Side-chain changes in a nanobody against Clostridium ribose 5-phosphate isomerase

The target is ribose 5-phosphate isomerase from Clostridium: MEINSKYEKIIEFVCKYKNISQDELLKILKDRNCKYIFLLLLKKYKCVDLDVINSYFPDYSKKSLNYSLKKAKEKFFINKEFRDEYFEIEDDIKKSL

The starting nanobody, numbered sequentially rather than by an antibody scheme, is: QVQLQESGGGLVQPGGSLRLSCAASGRTDSTRYGSWFRQAPGKEREFVAVARRGTGSTFYADSVQGRFTVSRDDAKNTVYLQMNSLKPEDTAVYYCAIVVLLPTGRTPEYWGQGTQVTVSA

In silico complex, binder last:
């Protein structure tokens, strides 16, 4: 329950920031930067759970999740604009939790 | 408009500790986050750690997770890097970088001149 509530908040703010309607939820995974921010936020809030992810996004494997998390961290380490964007979204989420 | 002064580097034995400081002056009320980077001889500069202003969200490179702690003293406009369990591969020039948020929405980044950390037996 608490994990699902955090998922909904993270999805809400990523969608709001990226101008994605929630009926377009799969766009989160299609945009590489959007996907990476989403996954880093899940990790920050200790919400990385394959079963919960699959209830929102079908057919995500553990191998694919781990690879995407690795790539998301690498981008965070080297790309200032990506870090700026991540912190903007995280700041809004933190205020609402 | 932000000036950075790093300090705290030096020579230390493996397993030792150092605390780096990065004092910011100028327009520090718009500071958004502060970061540490490092560059070893002949290598590309790499990210080490970041701390956000205020509520203190932090992020670390995997190579330093659990050994280094980044923190801020917002009253002193200073970012710190506590480095424990130092290894020879931590030898590098350490750079502080500060990102500010301008009223225009731009986020310029300011850099210090660096402080040398040397870990050798």
């Amino acid at each position: 329950m608490e994990i699902n509530s955090k998922y909904e908040k993270i999805i809400e703010f990523v969608c709001k920031y990226k101008n994605i309607s929630q009926d377009e939820l799969l766009k989160i995974l299609k945009d590489r930067n959007c996907k990476y921010i989403f996954l880093l936020l899940l990790k920050k809030y200790k919400c990385v759970d394959l079963d919960v992810i699959n209830s929102y996004f079908p057919d995500y494997s553990k191998k694919s999740l781990n690879y995407s998390l690795k790539k998301a961290k690498e981008k965070f380490f080297i790309n200032k604009e990506f870090r700026d964007e991540y912190f903007e979204i995280e700041d809004d989420i933190k205020k609402s939790l | 408009q932000v000036q950075l002064q790093e300090s705290g580097g030096g020579l230390v034995q493996p397993g030792g500790s150092l605390r780096l400081s990065c004092a910011a002056s100028g327009r520090t009320d718009s500071t958004r986050y502060g970061s540490w980077f490092r560059q070893a001889p002949g290598k590309e500069r790499e990210f080490v750690a970041v701390a956000r202003r205020g509520t203190g969200s932090t992020f670390y490179a995997d190579s330093v997770q659990g050994r280094f702690t980044v923190s801020r003293d917002d009253a002193k406009n200073t970012v710190y890097l506590q480095m424990n369990s130092l290894k020879p591969e931590d030898t590098a020039v350490y750079y502080c970088a500060i990102v500010v948020l301008l009223p225009t929405g731009r986020t310029p980044e300011y850099w210090g001149q660096g402080t040398q950390v040397t870990v050798s037996a």

All structures and binding effects described here are computed, not measured.

Binding is first evaluated for F59W in CDR2, which is predicted to help. The binder's phenylalanine rests against target F76 and F77. Tryptophan gives up F77 but keeps F76 and reaches L40, K44, Y86 and F87, so the larger ring probably covers this mostly nonpolar patch more fully. This variant becomes the working design.

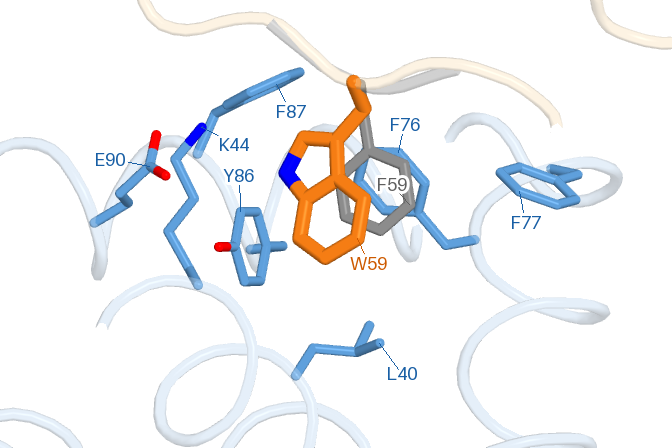
F59W among target L40, K44, F76, F77, Y86, F87 and E90, with the old side chain gray, the new one orange and target residues blue. Each close-up shows one of several predicted models, with close polar atoms joined by dashes; the description keeps to bonds found in a majority of the models.

With E109Q in CDR3, predicted binding comes out about equal to the working design. Glutamate lies against target K80 and forms a salt bridge with R83, while neutral glutamine keeps only the K80 contact. The bridge seems to bring little net benefit, and the working design stays as it is.

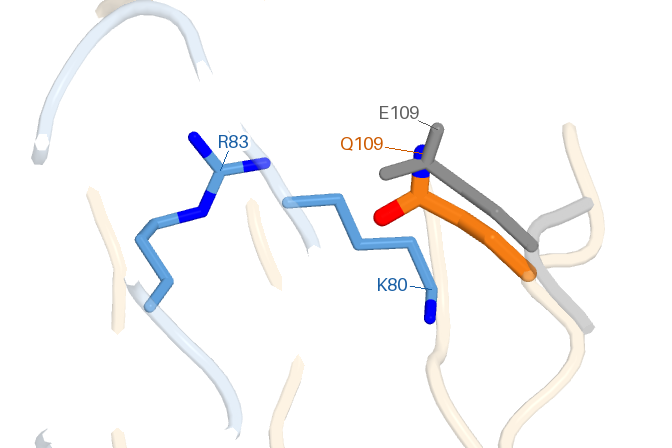
E109Q beside target K80 and R83.

The E109W variant is predicted to bind the target far worse. It cannot be placed reliably on the target, so its contacts are unknown. Since glutamine is tolerated, the bulk of tryptophan near target K80 is a likelier cause than the missing charge. E109 stays.

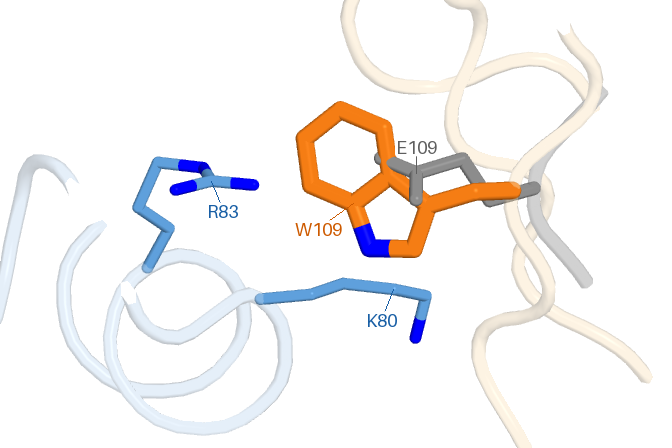
E109W laid onto the earlier design's pose, near target K80 and R83.

Next comes R32K in CDR1, which hurts computed binding. Arginine forms a salt bridge with target E88 and a hydrogen bond to the backbone of D84, whereas the lysine variant has no dependable bound structure. Lysine keeps the charge but may be unable to span both partners as arginine's broad guanidinium group does. R32 is kept.

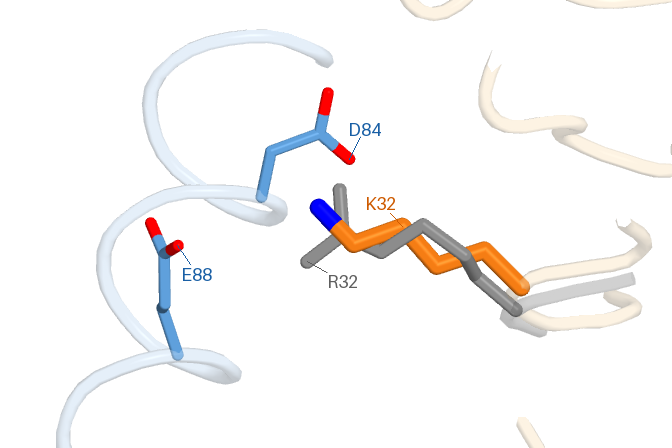
R32K with target D84 and E88.

With Y33R, also in CDR1, modelled binding is far weaker than for the working design. Tyrosine hydrogen-bonds to target D84 and leans on F87, and with arginine the binder's placement becomes uncertain. A positive charge may sit poorly near target K80 and R83, and the change is dropped.

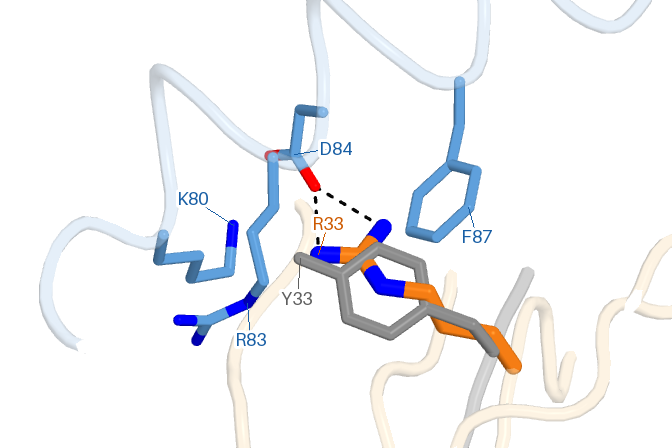
Y33R with target K80, R83, D84 and F87.

The T107W variant, changed in CDR3, is expected to bind worse. Threonine's side chain hydrogen-bonds to target K80 and D84. Tryptophan preserves a backbone hydrogen bond to K80 but otherwise just lies against D84 and E88. Trading polar bonds for a large ring beside acidic groups appears unfavorable, so T107 remains.

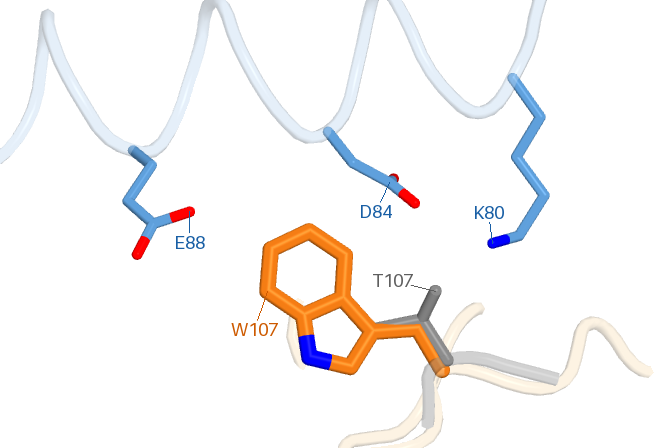
T107W near target K80, D84 and E88.

Binding is then evaluated for Y33E, which helps in the prediction. Tyrosine's contacts with target D84 and F87 give way to a salt bridge with R83, which fits the poor result for arginine here. The interface also shifts: binder V50 meets target R83, and binder R52 gains salt bridges to D84 and E88. Meanwhile, binder V99 loosens from target K80, and binder T107 loses its side-chain bonds to K80 and D84. The benefit may reflect this whole rearrangement, and E33 is carried forward.

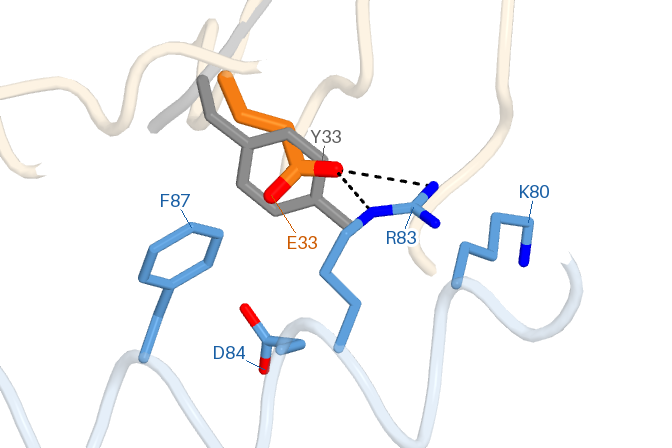
Y33E with target K80, R83, D84 and F87.

With R52N in CDR2, computed binding is about level with the working design. Arginine pairs with target D84, E88 and D91 and rests on F87, while asparagine keeps F87 and hydrogen-bonds to E90 and D91. Elsewhere, binder R32 loses its bridge to target E88, and binder E33 and V50 let go of R83, but binder T107 regains its bonds to K80 and D84. One polar network seems to substitute for another, and R52 stays.

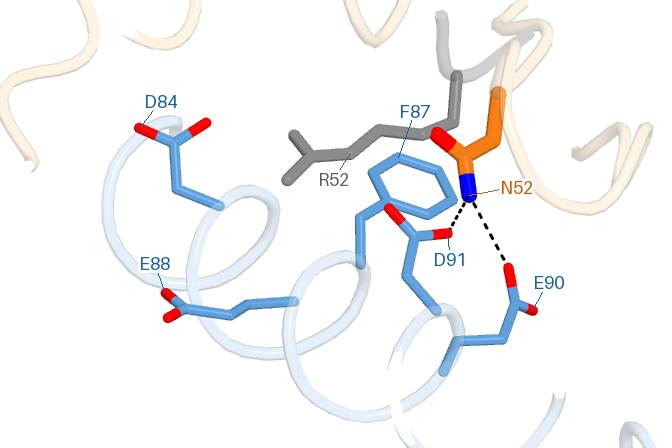
R52N among target D84, F87, E88, E90 and D91.

The S57T variant, changed in CDR2, is predicted to bind far worse. Serine touches target F87 and hydrogen-bonds to E90, whereas threonine presses against both and bonds to K94 instead. Binder V50 also loses target R83, while binder T107 regains a bond to K80. The added methyl group may displace the hydroxyl from E90, though these contacts hardly explain so large a loss. S57 is retained.

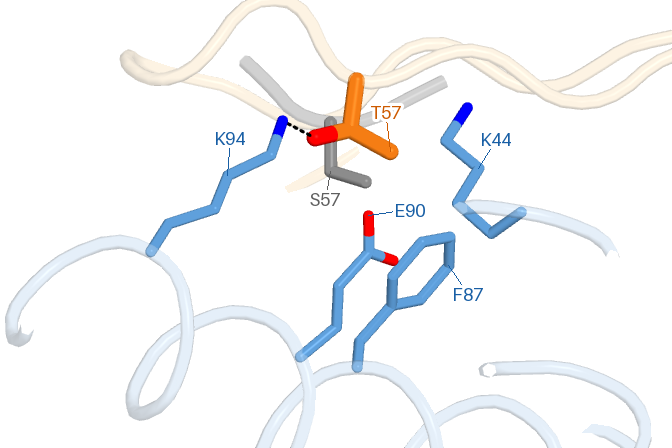
S57T with target K44, F87, E90 and K94.

Evaluating R52K shows a large drop in predicted binding. Arginine's contacts with target D84, F87, E88 and D91 give way to a complex too uncertain to interpret. Because neutral asparagine is tolerated and lysine is not, hydrogen-bond geometry probably matters more here than positive charge. The change is discarded.

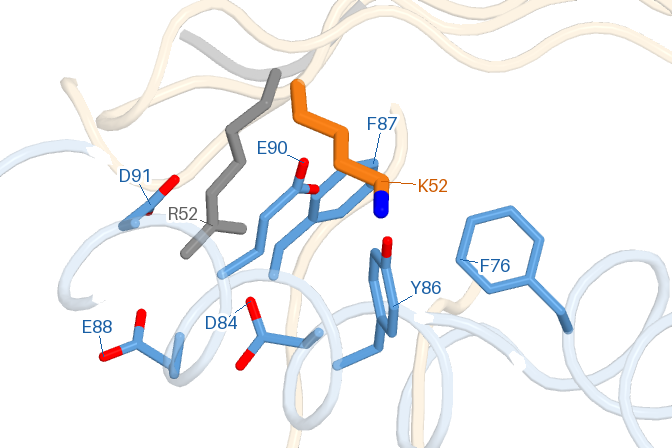
R52K laid onto the earlier design's pose, with target residues including D84, F87, E88, E90 and D91.

With T55F in CDR2, modelled binding comes out far weaker than for the working design. Threonine hydrogen-bonds to target D91 and sits against D91 and K94, while its backbone bonds to K94. No trustworthy arrangement emerges for phenylalanine, which lacks the hydroxyl and may be too large for this charged spot. T55 stays.

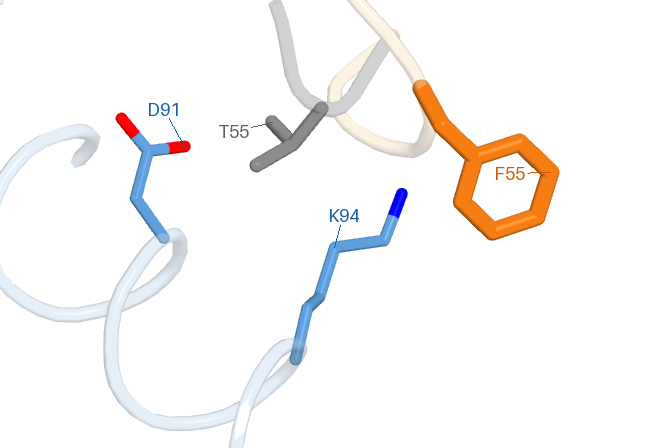
T55F laid onto the earlier design's pose, beside target D91 and K94.

The W59F variant, which restores the original residue, binds far worse in the prediction. Tryptophan now contacts target L40, K43, K44, F76 and Y86, and with the smaller ring the binder finds no convincing position. Phenylalanine does make contacts in the starting design, so the interface with binder E33 may depend more heavily on tryptophan. W59 is kept.

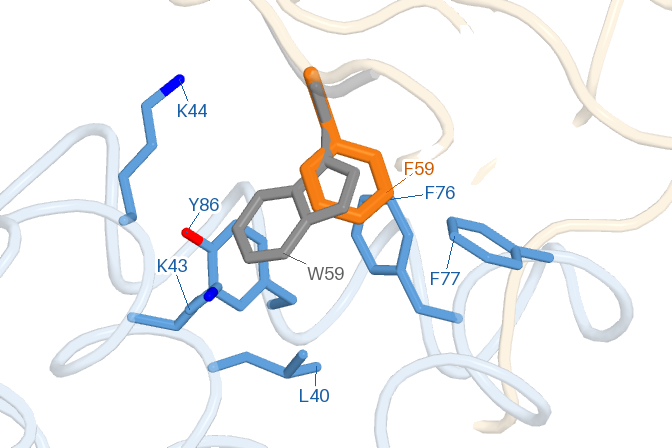
W59F laid onto the earlier design's pose, among target L40, K43, K44, F76, F77 and Y86.

Binding is evaluated for V99Y in CDR3, which is predicted to hurt. Valine only grazes target K80, whereas tyrosine settles against it, as does binder T107. In CDR2, however, T55 loses its hold on target K94, and S57 trades its bond to target E90 for bonds to D91 and K94. Closer packing in one loop seems to disturb another, so V99 remains.

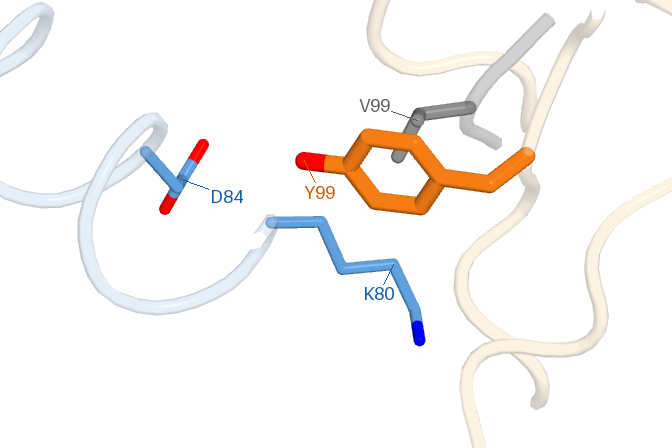
V99Y near target K80 and D84.

With R32S, computed binding is far weaker than for the working design. Arginine at this stage forms salt bridges with target D84 and E88, while serine scarcely reaches D84. Together with the lysine result, this suggests that the acidic pair favors arginine's reach and shape as well as its charge. R32 stays.

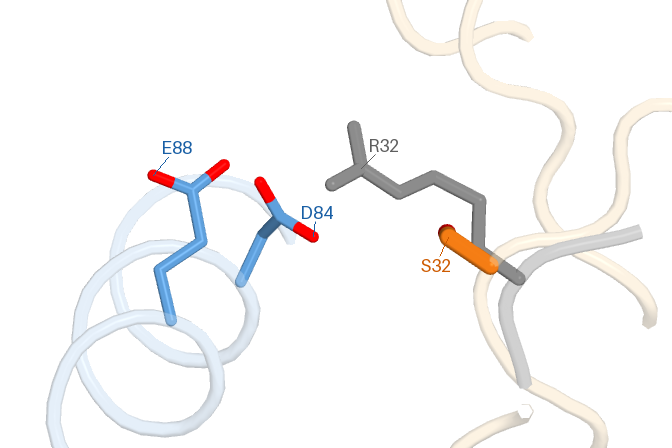
R32S with target D84 and E88.

The E109Q variant, now made on the design carrying E33, is predicted to bind better. As before, glutamine keeps the contact with target K80 and gives up the bridge to R83. Binder T55 also loses its backbone bond to target K94, so the contacts show no obvious gain. Possibly, with binder E33 already paired to R83, another acid nearby costs more than it contributes. Q109 joins the working design, showing that a neutral change can be worth retesting once its surroundings differ.

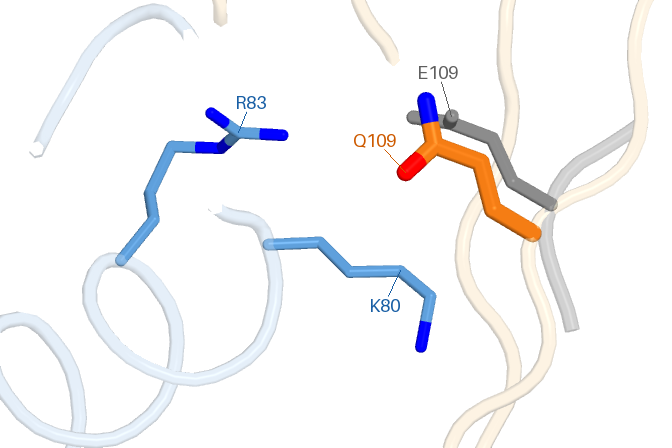
E109Q with target K80 and R83.

The next change, T55S, neither helps nor hurts predicted binding. Serine keeps the hydrogen bond to target D91 and restores the backbone bond to K94, but loses threonine's packing against both. Set beside the phenylalanine result, this suggests that a small hydroxyl-bearing side chain is enough. The working design keeps T55.

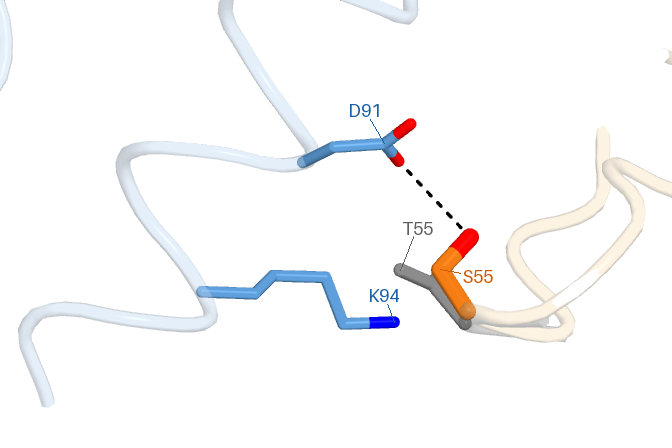
T55S beside target D91 and K94.

With P108E in CDR3, modelled binding comes out stronger than for the working design. Both residues merely brush target K80, so local contacts do not explain the gain. Farther away, binder W59 acquires a hydrogen bond to target Y86. Removing proline's backbone constraint may let the binder settle differently, and E108 is carried forward.

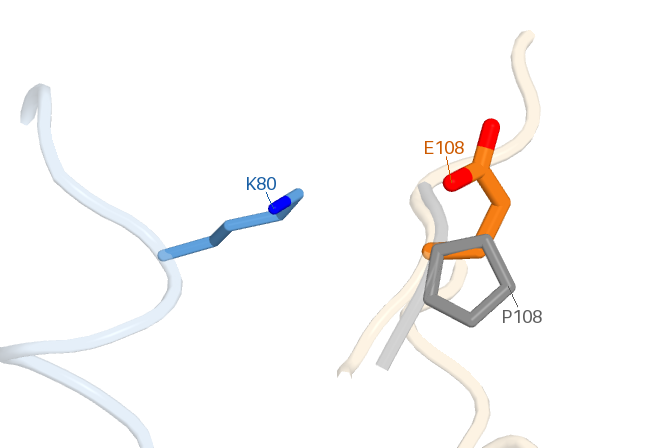
P108E near target K80.

The E108F variant is expected to bind about as well as the working design. Phenylalanine, like glutamate, makes only glancing contact with target K80. Binder T107 gains a hydrogen bond to target E81, while binder V99 loses its contact with K80. That such different side chains fare alike suggests that the earlier gain comes from removing proline rather than adding charge. E108 stays.

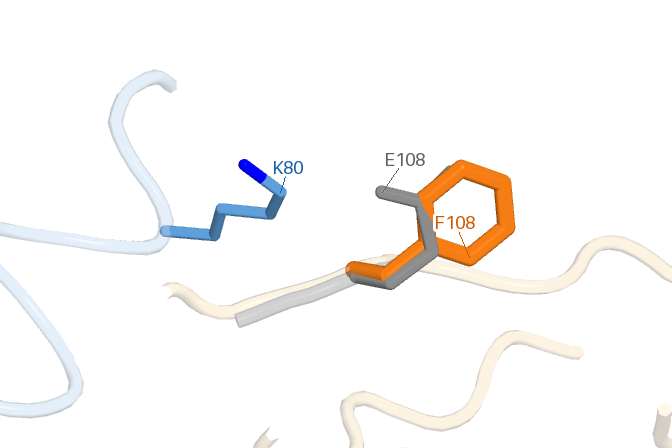
E108F near target K80.

The best design overall carries Y33E, F59W, P108E and E109Q. It is predicted to bind far better than the starting nanobody, and its interface is modelled with confidence.

Its sequence is: QVQLQESGGGLVQPGGSLRLSCAASGRTDSTREGSWFRQAPGKEREFVAVARRGTGSTWYADSVQGRFTVSRDDAKNTVYLQMNSLKPEDTAVYYCAIVVLLPTGRTEQYWGQGTQVTVSA

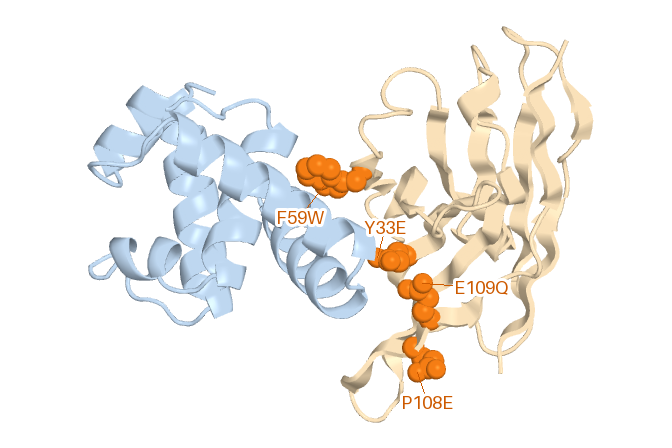
The whole final complex, with the target pale blue, the binder pale orange and the side chains that differ from the start as orange spheres.

Against this helical surface, the predictions favor a large aromatic anchor alongside well-matched polar contacts. Tryptophan at binder position 59 covers target L40, K43, K44, F76, Y86 and F87. Arginine at 32 pairs with target D84 and E88, and glutamate at 33 pairs with R83. Arginine at 52 engages target D84, F87, E88 and D91, although asparagine does about as well. Binder F47, V50 and D62 also contact the target, but their importance is untested.

Elsewhere on the binder, the predictions favor small side chains: threonine or serine at 55 for target D91, serine at 57 for target E90, and valine over tyrosine at 99. They also favor glutamine at 109 once E33 is present, and glutamate or phenylalanine in place of proline at 108. They disfavor bulky aromatics at 55, 99, 107 and 109, arginine at 33 and serine at 32. Even conservative swaps can be costly in these models, notably lysine for arginine at 32 or 52 and threonine for serine at 57.